# Nanobody mutations against an Azospirillaceae phosphatase domain protein

The target was a tyrosine specific protein phosphatases domain-containing protein from Azospirillaceae.

Target sequence: MSHRISPSPYRPQPRGSLPITLGGYSYEVTGGPYRGIPDGFVGVKMAAEIDMPCTVDIPICDYGTPTATDLRRGLVSAINCIIDGKPVYVGCMAGIGRTGLFLAALAKVAGEADPVAYVRRYYYPGAVETRAQHEFVQTLPVGDIQQALARALWLRRWFGWCPLISKRLVVAGL

Starting nanobody, numbered sequentially along the chain: DVQLQESGGGLVQAGGSLRLSCAASGSISDFISMGWWRQAPGKEREFVARIFDDGKTFLADSVKGRFTISIDSAENTLALQMNRLKPEDTAVYYCFAQSESFYWGQGTQVTVSS

Predicted structure:
Amino acid sequence: MSHRISPSPYRPQPRGSLPITLGGYSYEVTGGPYRGIPDGFVGVKMAAEIDMPCTVDIPICDYGTPTATDLRRGLVSAINCIIDGKPVYVGCMAGIGRTGLFLAALAKVAGEADPVAYVRRYYYPGAVETRAQHEFVQTLPVGDIQQALARALWLRRWFGWCPLISKRLVVAGL
Amino acid sequence: DVQLQESGGGLVQAGGSLRLSCAASGSISDFISMGWWRQAPGKEREFVARIFDDGKTFLADSVKGRFTISIDSAENTLALQMNRLKPEDTAVYYCFAQSESFYWGQGTQVTVSS
């Protein structure tokens, strides 16, 4: 029987990691080329052209933008993993444009007044490659996600002991 | 390419202290940030601490007030001072550095006995 070679036989390097505060709790979310996802990370794949396993799939062409609904669904899924304490990796082909867009949207949920500037400062200076990607983040509605996150964290703080109460972030239609 | 080498790990009793160091093959002044992640047996990798080139630091909530991250420019090293250690701090600690890419070290074991 012939030996099959693993699709990812090496340890590729992430592009950066974004420090983020959600409801007063501190987290880091790593980003880079999706093919560089470390073992054991929850994958947020921002690349239609990459055929690899992921937990959150937001298939976008290079330099593209997603629909607001697709991005918002991906945010909810990723944030649930983040607040569960799981390591999360956001990737596209290079980890710059589409990855930067997702990380900026996440920073917007966290309450950053200028999410793109935040991501460019603390993740990677070239993040968010196009004006369309920048404008997408600026106009993305996140208020309902922010409210649901506050509720989920409040339930975890006060009812974390009770298995009968769901503490997941849930947003209608997402 | 960037090479990172951790040192200073070992066995320590609860309440004790350890100081981890990370040496880089290039000048650490060229990095945007450096920091530490850790992985305990049977658990997922976890962010610990990070320092940026503007001196701003970020620490995980579980280590705030106990751990301090710093850069020693003269020694070209990153340090993590770990005080009031707990058994739950037991993990392999990985140094990382960020420039145009994100680089990991091979890790150093820290074991905290009760």
């Amino acid at each position: 029987m012939s030996h099959r070679i693993s699709p990812s036989p090496y340890r590729p390097q992430p592009r950066g990691s974004l420090p983020i505060t959600l409801g007063g709790y501190s987290y880091e979310v790593t980003g880079g080329p999706y093919r560089g996802i470390p073992d054991g990370f929850v994958g947020v794949k921002m690349a239609a052209e990459i055929d690899m396993p992921c937990t959150v799939d937001i298939p976008i062409c290079d330099y593209g933008t997603p629909t607001a609904t697709d991005l918002r669904r991906g945010l909810v899924s990723a944030i649930n993993c983040i607040i569960d304490g799981k390591p999360v990796y956001v990737g596209c082909m290079a980890g710059i444009g589409r990855t930067g867009l997702f990380l900026a949207a996440l920073a917007k949920v966290a309450g950053e007044a200028d999410p793109v500037a935040y991501v460019r400062r603390y993740y990677y200076p070239g993040a968010v490659e196009t004006r369309a990607q920048h404008e997408f983040v600026q106009t993305l509605p996140v208020g309902d996600i922010q409210q649901a996150l506050a509720r989920a964290l409040w339930l975890r703080r006060w009812f974390g002991w009770c298995p009968l109460i769901s503490k997941r972030l849930v947003v209608a239609g997402l | 390419d960037v090479q990172l080498q951790e040192s200073g790990g070992g066995l320590v009793q609860a309440g004790g202290s350890l100081r981890l160091s990370c040496a880089a093959s290039g000048s650490i002044s060229d990095f945007i940030s450096m920091g530490w992640w850790r992985q305990a047996p049977g658990k997922e990798r976890e962010f610990v601490a990070r320092i940026f080139d503007d001196g701003k630091t970020f620490l995980a909530d579980s280590v705030k007030g106990r751990f301090t991250i710093s850069i020693d420019s003269a020694e070209n090293t990153l340090a993590l001072q770990m005080n009031r250690l707990k058994p739950e701090d037991t993990a392999v600690y990985y140094c990382f550095a960020q420039s145009e890419s994100f680089y990991w070290g091979q890790g150093t074991q820290v074991t905290v006995s009760s």

All structures and binding changes described here are computational predictions, not experimental observations.

## 1. Arg50Tyr

With Arg50Tyr in CDR2, the nanobody was predicted to bind far worse. Arg50 had formed a salt bridge with target Glu28 and a hydrogen bond to the backbone of target Ser17, both strand residues. The variant could not be placed reliably, plausibly because a neutral aromatic ring cannot replace that charge pairing.

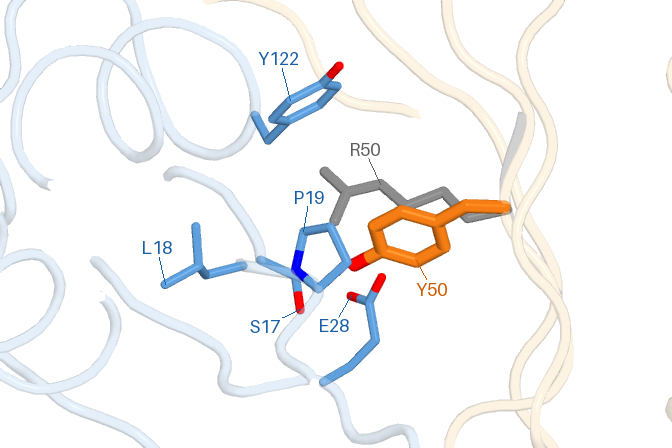
Arg50Tyr overlaid on the earlier pose near Ser17 and Glu28, with the old side chain gray, the new one orange and target residues blue. The close-ups each come from a single predicted structure, whose polar contacts are dashed; the text counts only contacts that most of the models share.

## 2. Asp54Phe

Asp54Phe, also in CDR2, gave a much lower predicted affinity. Asp54 had rested against Arg121 on a target helix and formed a salt bridge with it. No dependable binding mode emerged with phenylalanine, suggesting that added bulk did not compensate for the lost carboxylate.

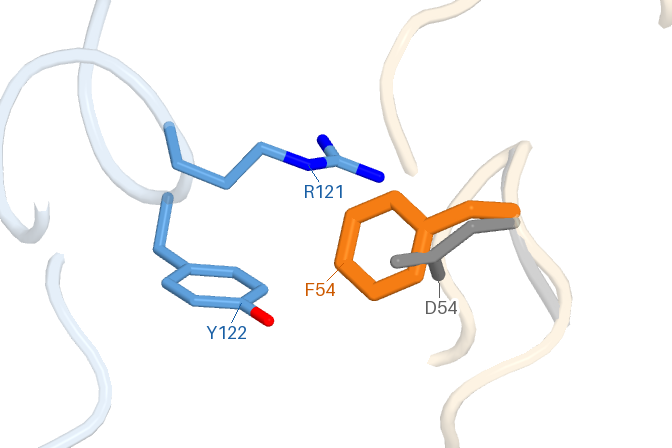
Asp54Phe superimposed on the earlier pose beside target Arg121 and Tyr122.

## 3. Gln98Leu and Phe102Thr

The CDR3 pair Gln98Leu and Phe102Thr was far inferior by the score. Gln98 had hydrogen-bonded to the backbone of target Tyr123, while Phe102 lay along target Arg15, Gly16 and Ser17. Leucine lacks a polar side chain and threonine offers less surface, so either could account for the uncertain placement of this variant.

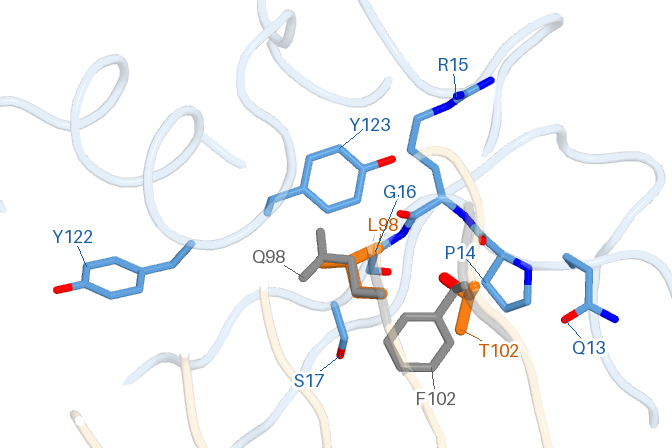
Gln98Leu and Phe102Thr overlaid on the earlier pose near target Arg15, Gly16, Ser17 and Tyr123.

## 4. Glu100Asp

Predicted affinity was essentially unchanged by Glu100Asp in CDR3. Glu100 had only grazed target Arg15 and Tyr124, whereas Asp100 made a backbone hydrogen bond with Arg15. Shortening the acid brought no evident advantage, and the starting nanobody remained the best design so far.

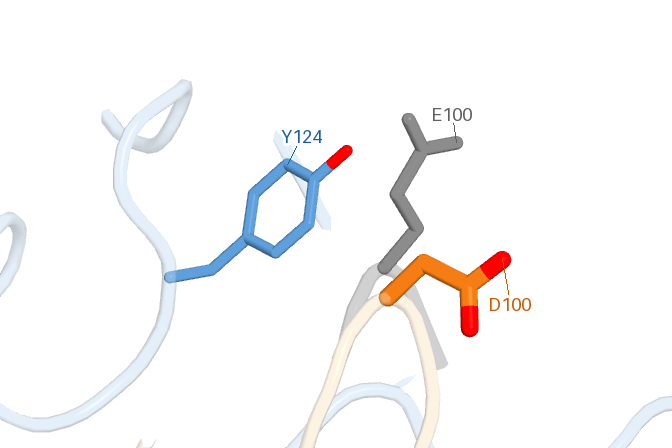
Glu100Asp beside target Tyr124.

## 5. Phe58Trp

The Phe58Trp variant, altered in CDR2, was predicted to bind far better and was carried forward. Phe58 had contacted target Pro19 and Tyr122. Trp58 kept Pro19, exchanged Tyr122 for target Ile20, Ser26 and Glu28, and hydrogen-bonded to the backbone of target Tyr27. The indole probably suited these strands because it combines a broad face with a hydrogen-bond donor.

Elsewhere, binder Arg50 gained a hydrogen bond to the target's Tyr122 backbone and binder Glu100 gained one to Tyr124, while binder Phe102 lost contact with Arg15.

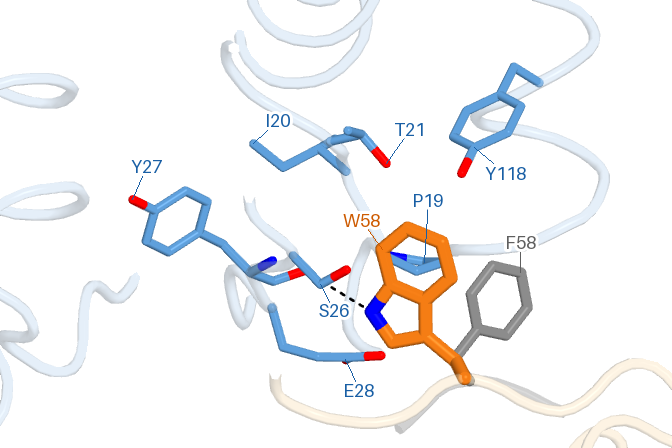
Phe58Trp among target Pro19, Ile20, Ser26, Tyr27 and Glu28.

## 6. Asp53Trp and Asp54Val

Combining Asp53Trp and Asp54Val in CDR2 lowered predicted affinity sharply. Both aspartates had formed salt bridges with target Arg121, and neither replacement maintained contact with the target. Removing the acidic pair was the likely cause, although the share of each mutation was not resolved.

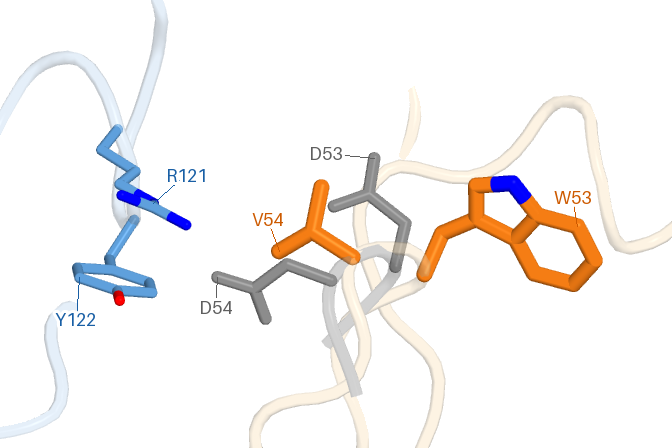
Asp53Trp and Asp54Val near target Arg121 and Tyr122.

## 7. Asp54Glu and Tyr103His

Asp54Glu, together with Tyr103His in CDR3, produced a design far inferior by the score. Glu54 kept the salt bridge with target Arg121, though not the aspartate's packing against it, and added a hydrogen bond to target Tyr122. Neither tyrosine nor histidine at binder position 103 touched the target consistently. These contacts did not explain so large a decline.

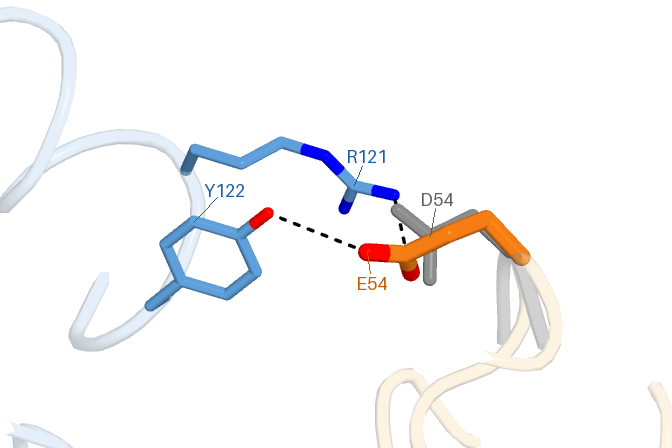
Asp54Glu next to target Arg121 and Tyr122.

## 8. Arg50Pro

Arg50Pro was predicted to bind much worse than the best design so far, and its position on the target was unresolved. Proline could supply neither the salt bridge to target Glu28 nor the hydrogen bonds to the backbones of target Ser17 and Tyr122. It may also have distorted the nanobody's own backbone.

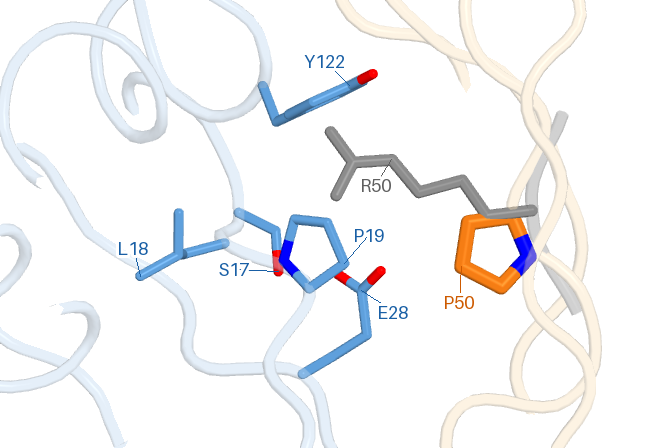
Arg50Pro superimposed on the earlier pose near target Ser17, Glu28 and Tyr122.

## 9. Arg50Glu and Phe52Tyr

Predicted affinity was far lower with Arg50Glu and Phe52Tyr, both in CDR2, and no reliable complex was obtained. The first mutation put an acid where arginine had paired with target Glu28, probably turning attraction into repulsion. The second added a hydroxyl to a ring that had rested against target Pro19 and Tyr122; its separate effect was unknown.

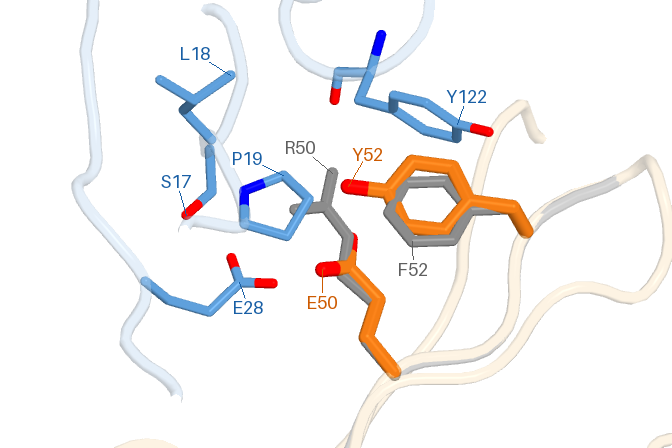
Arg50Glu and Phe52Tyr overlaid on the earlier pose near target Pro19, Glu28 and Tyr122.

## 10. Ser101Asn

In CDR3, Ser101Asn was inferior by the score. Ser101 had made only marginal contact with target Gln13, Pro14 and Arg15. Asn101 settled against Gln13, but neighboring binder Glu100 lost its hydrogen bond to target Tyr124. The larger side chain may have shifted the loop at a net cost.

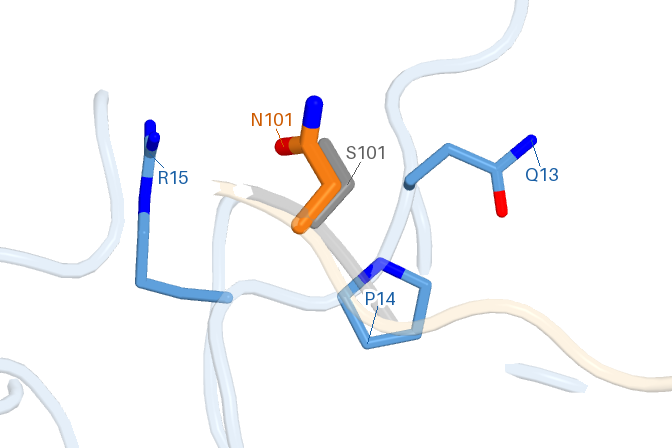
Ser101Asn beside target Gln13, Pro14 and Arg15.

## 11. Arg50Lys

Arg50Lys raised predicted affinity and joined Trp58 in the best design so far. Lysine preserved the salt bridge with target Glu28 and the hydrogen bond to the target's Ser17 backbone. It gave up the bond to Tyr122 but added one to the Ser17 side chain and lay against Pro19 and Glu28.

Binder Trp58 gained a hydrogen bond to Glu28, framework Asp61 gained one to target Ser26, and binder Phe102 regained contact with Arg15. The slimmer cation may have fitted this site better while retaining the charge.

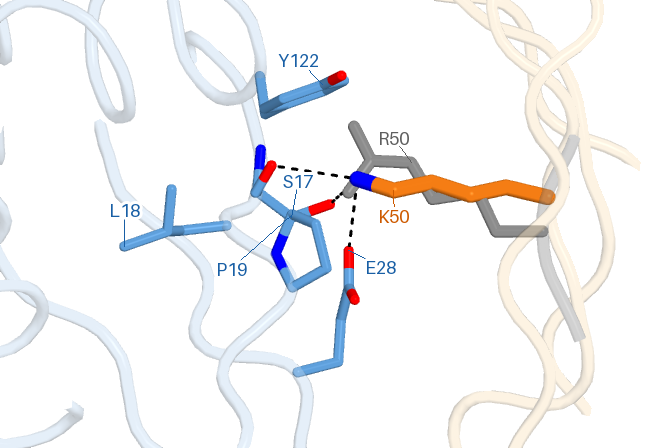
Arg50Lys near target Ser17, Pro19, Glu28 and Tyr122.

## 12. Asp53Ser and Ser101Asp

The design carrying Asp53Ser and Ser101Asp was predicted to bind far worse. Asp101 formed a new salt bridge with target Arg15, and binder Trp58 hydrogen-bonded to the target's Tyr27 backbone. However, Ser53 lost the salt bridge to target Arg121 and found no other lasting contact.

Binder Asp54 also stopped packing against Arg121, Asp61 lost its new bond to target Ser26, and Phe102 left target Arg15. The new ion pair apparently did not offset these losses, although neither mutation was tested alone.

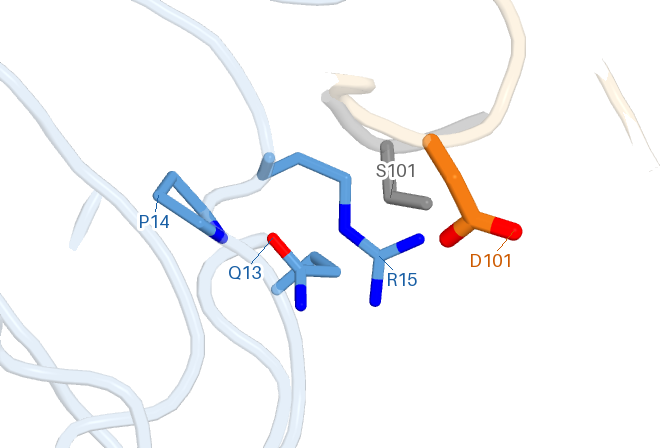
Ser101Asp near target Gln13, Pro14 and Arg15.

## 13. Trp58Phe

The reversion Trp58Phe gave a much lower predicted affinity. Phenylalanine retained only target Pro19, losing the contacts with Ile20 and Ser26 and the hydrogen bond to Glu28. Binder Lys50 also lost contact with Pro19, and binder Asp61 lost a hydrogen bond to Ser26. This mirrored step 5 and supported the value of the indole, now with lysine at position 50.

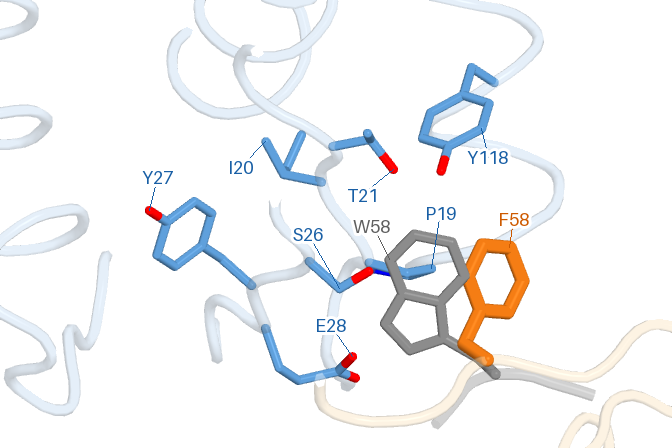
Trp58Phe among target Pro19, Ile20, Ser26 and Glu28.

## 14. Lys50Ser and Ser101Leu

By the score, Lys50Ser with Ser101Leu was far inferior, and the variant had no well-defined binding mode. Serine is uncharged and probably too short to bridge target Ser17 and Glu28 as lysine had. Leucine added bulk near target Gln13, where asparagine had already been unfavorable, so both mutations may have contributed.

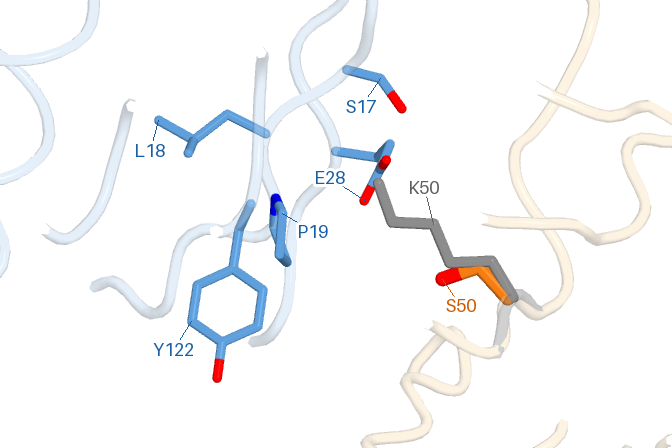
Lys50Ser superimposed on the earlier pose near target Ser17, Pro19 and Glu28.

## 15. Lys50Arg and Trp58Leu

With Lys50Arg and Trp58Leu, the nanobody was predicted to bind much worse and could not be positioned with confidence. Arginine had been compatible with a defined complex in step 5, whose design differed from this one only at position 58, which implicated leucine. It presumably covered too little of target Pro19, Ile20 and Ser26, and its side chain could not hydrogen-bond to Glu28.

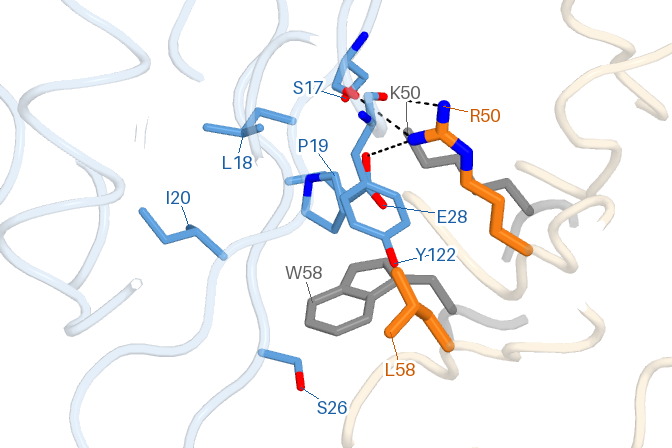
Lys50Arg and Trp58Leu near target Ser17, Pro19, Ile20, Ser26 and Glu28.

## 16. Ile32Arg and Phe102Met

Ile32Arg in CDR1 and Phe102Met in CDR3 were together superior by the score, and both were kept. Arg32 preserved isoleucine's contact with target Pro125 and added a hydrogen bond to the backbone of target Arg121, despite the nearby like charge. Met102 retained the main-chain hydrogen bond with target Pro14 and the packing against Pro14 and Gly16, while exchanging Arg15 for Ser17.

Binder Trp58 gained a hydrogen bond to the target's Tyr27 backbone, and binder Tyr103 reached Gln13. Contacts were lost between binder Lys50 and target Pro19, as were Asp54's packing against Arg121 and one bond from Asp61 to Ser26. The gain could not be assigned to either mutation alone.

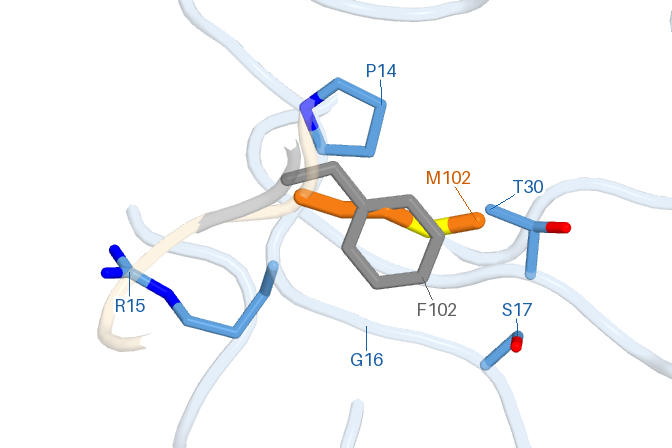
Phe102Met alongside target Pro14, Arg15, Gly16 and Ser17.

## 17. Lys50Leu

Predicted affinity fell steeply with Lys50Leu, and no trustworthy placement was found. Leucine removed the ammonium group that had paired with target Glu28 and hydrogen-bonded to target Ser17. As with tyrosine and proline, an uncharged side chain appeared insufficient here.

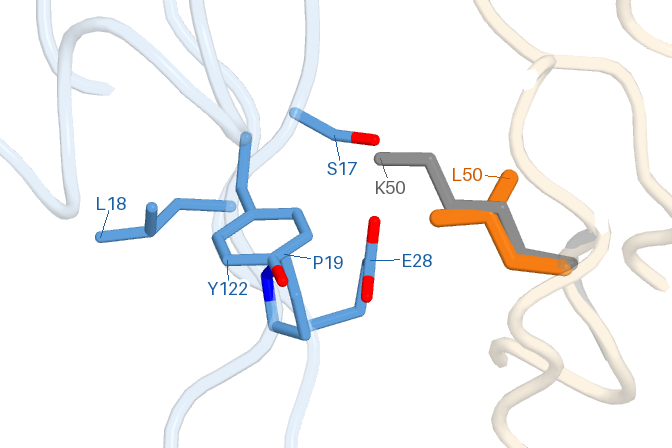
Lys50Leu overlaid on the earlier pose near target Ser17 and Glu28.

## The best design and what the target favors

The best design came from step 16 and carried Ile32Arg, Arg50Lys, Phe58Trp and Phe102Met. It was predicted to bind far better than the starting nanobody, with a confidently modelled interface.

Final sequence: DVQLQESGGGLVQAGGSLRLSCAASGSISDFRSMGWWRQAPGKEREFVAKIFDDGKTWLADSVKGRFTISIDSAENTLALQMNRLKPEDTAVYYCFAQSESMYWGQGTQVTVSS

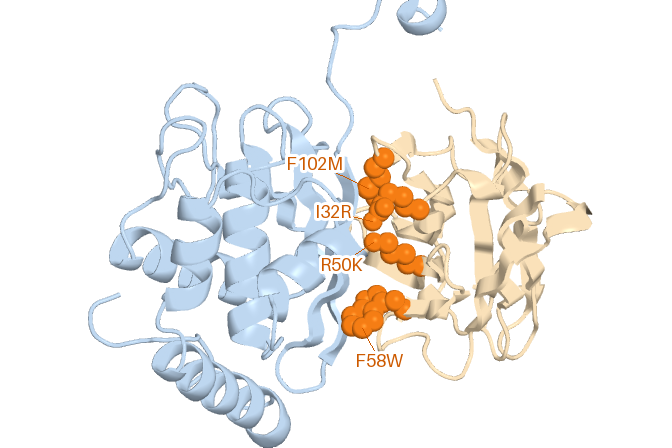
The whole final complex, with the target pale blue, the binder pale orange and side chains that differ from the start as orange spheres.

The predictions favored a cation at binder position 50, facing target Ser17 and Glu28, with lysine preferred to arginine. At position 58 they favored tryptophan, which covered the strands around target Pro19 and Ser26 and offered a hydrogen-bond donor. Aspartates at 53 and 54 paired with target Arg121, and every design that altered either fared much worse, including one with glutamate at 54, although most carried a second mutation.

Arg32 and Met102 were favored as a pair, and Glu100 tolerated aspartate. Binder Phe52 against target Pro19 and Tyr122, and Gln98 bonded to the target backbone, were never varied alone. Framework residues also contacted target Tyr25, Ser26, Glu28, Phe41 and Pro87 but were not tested.

The predictions argued against neutral or acidic residues at 50, smaller side chains at 58 and loss of the acids facing Arg121, and more tentatively against enlarging Ser101.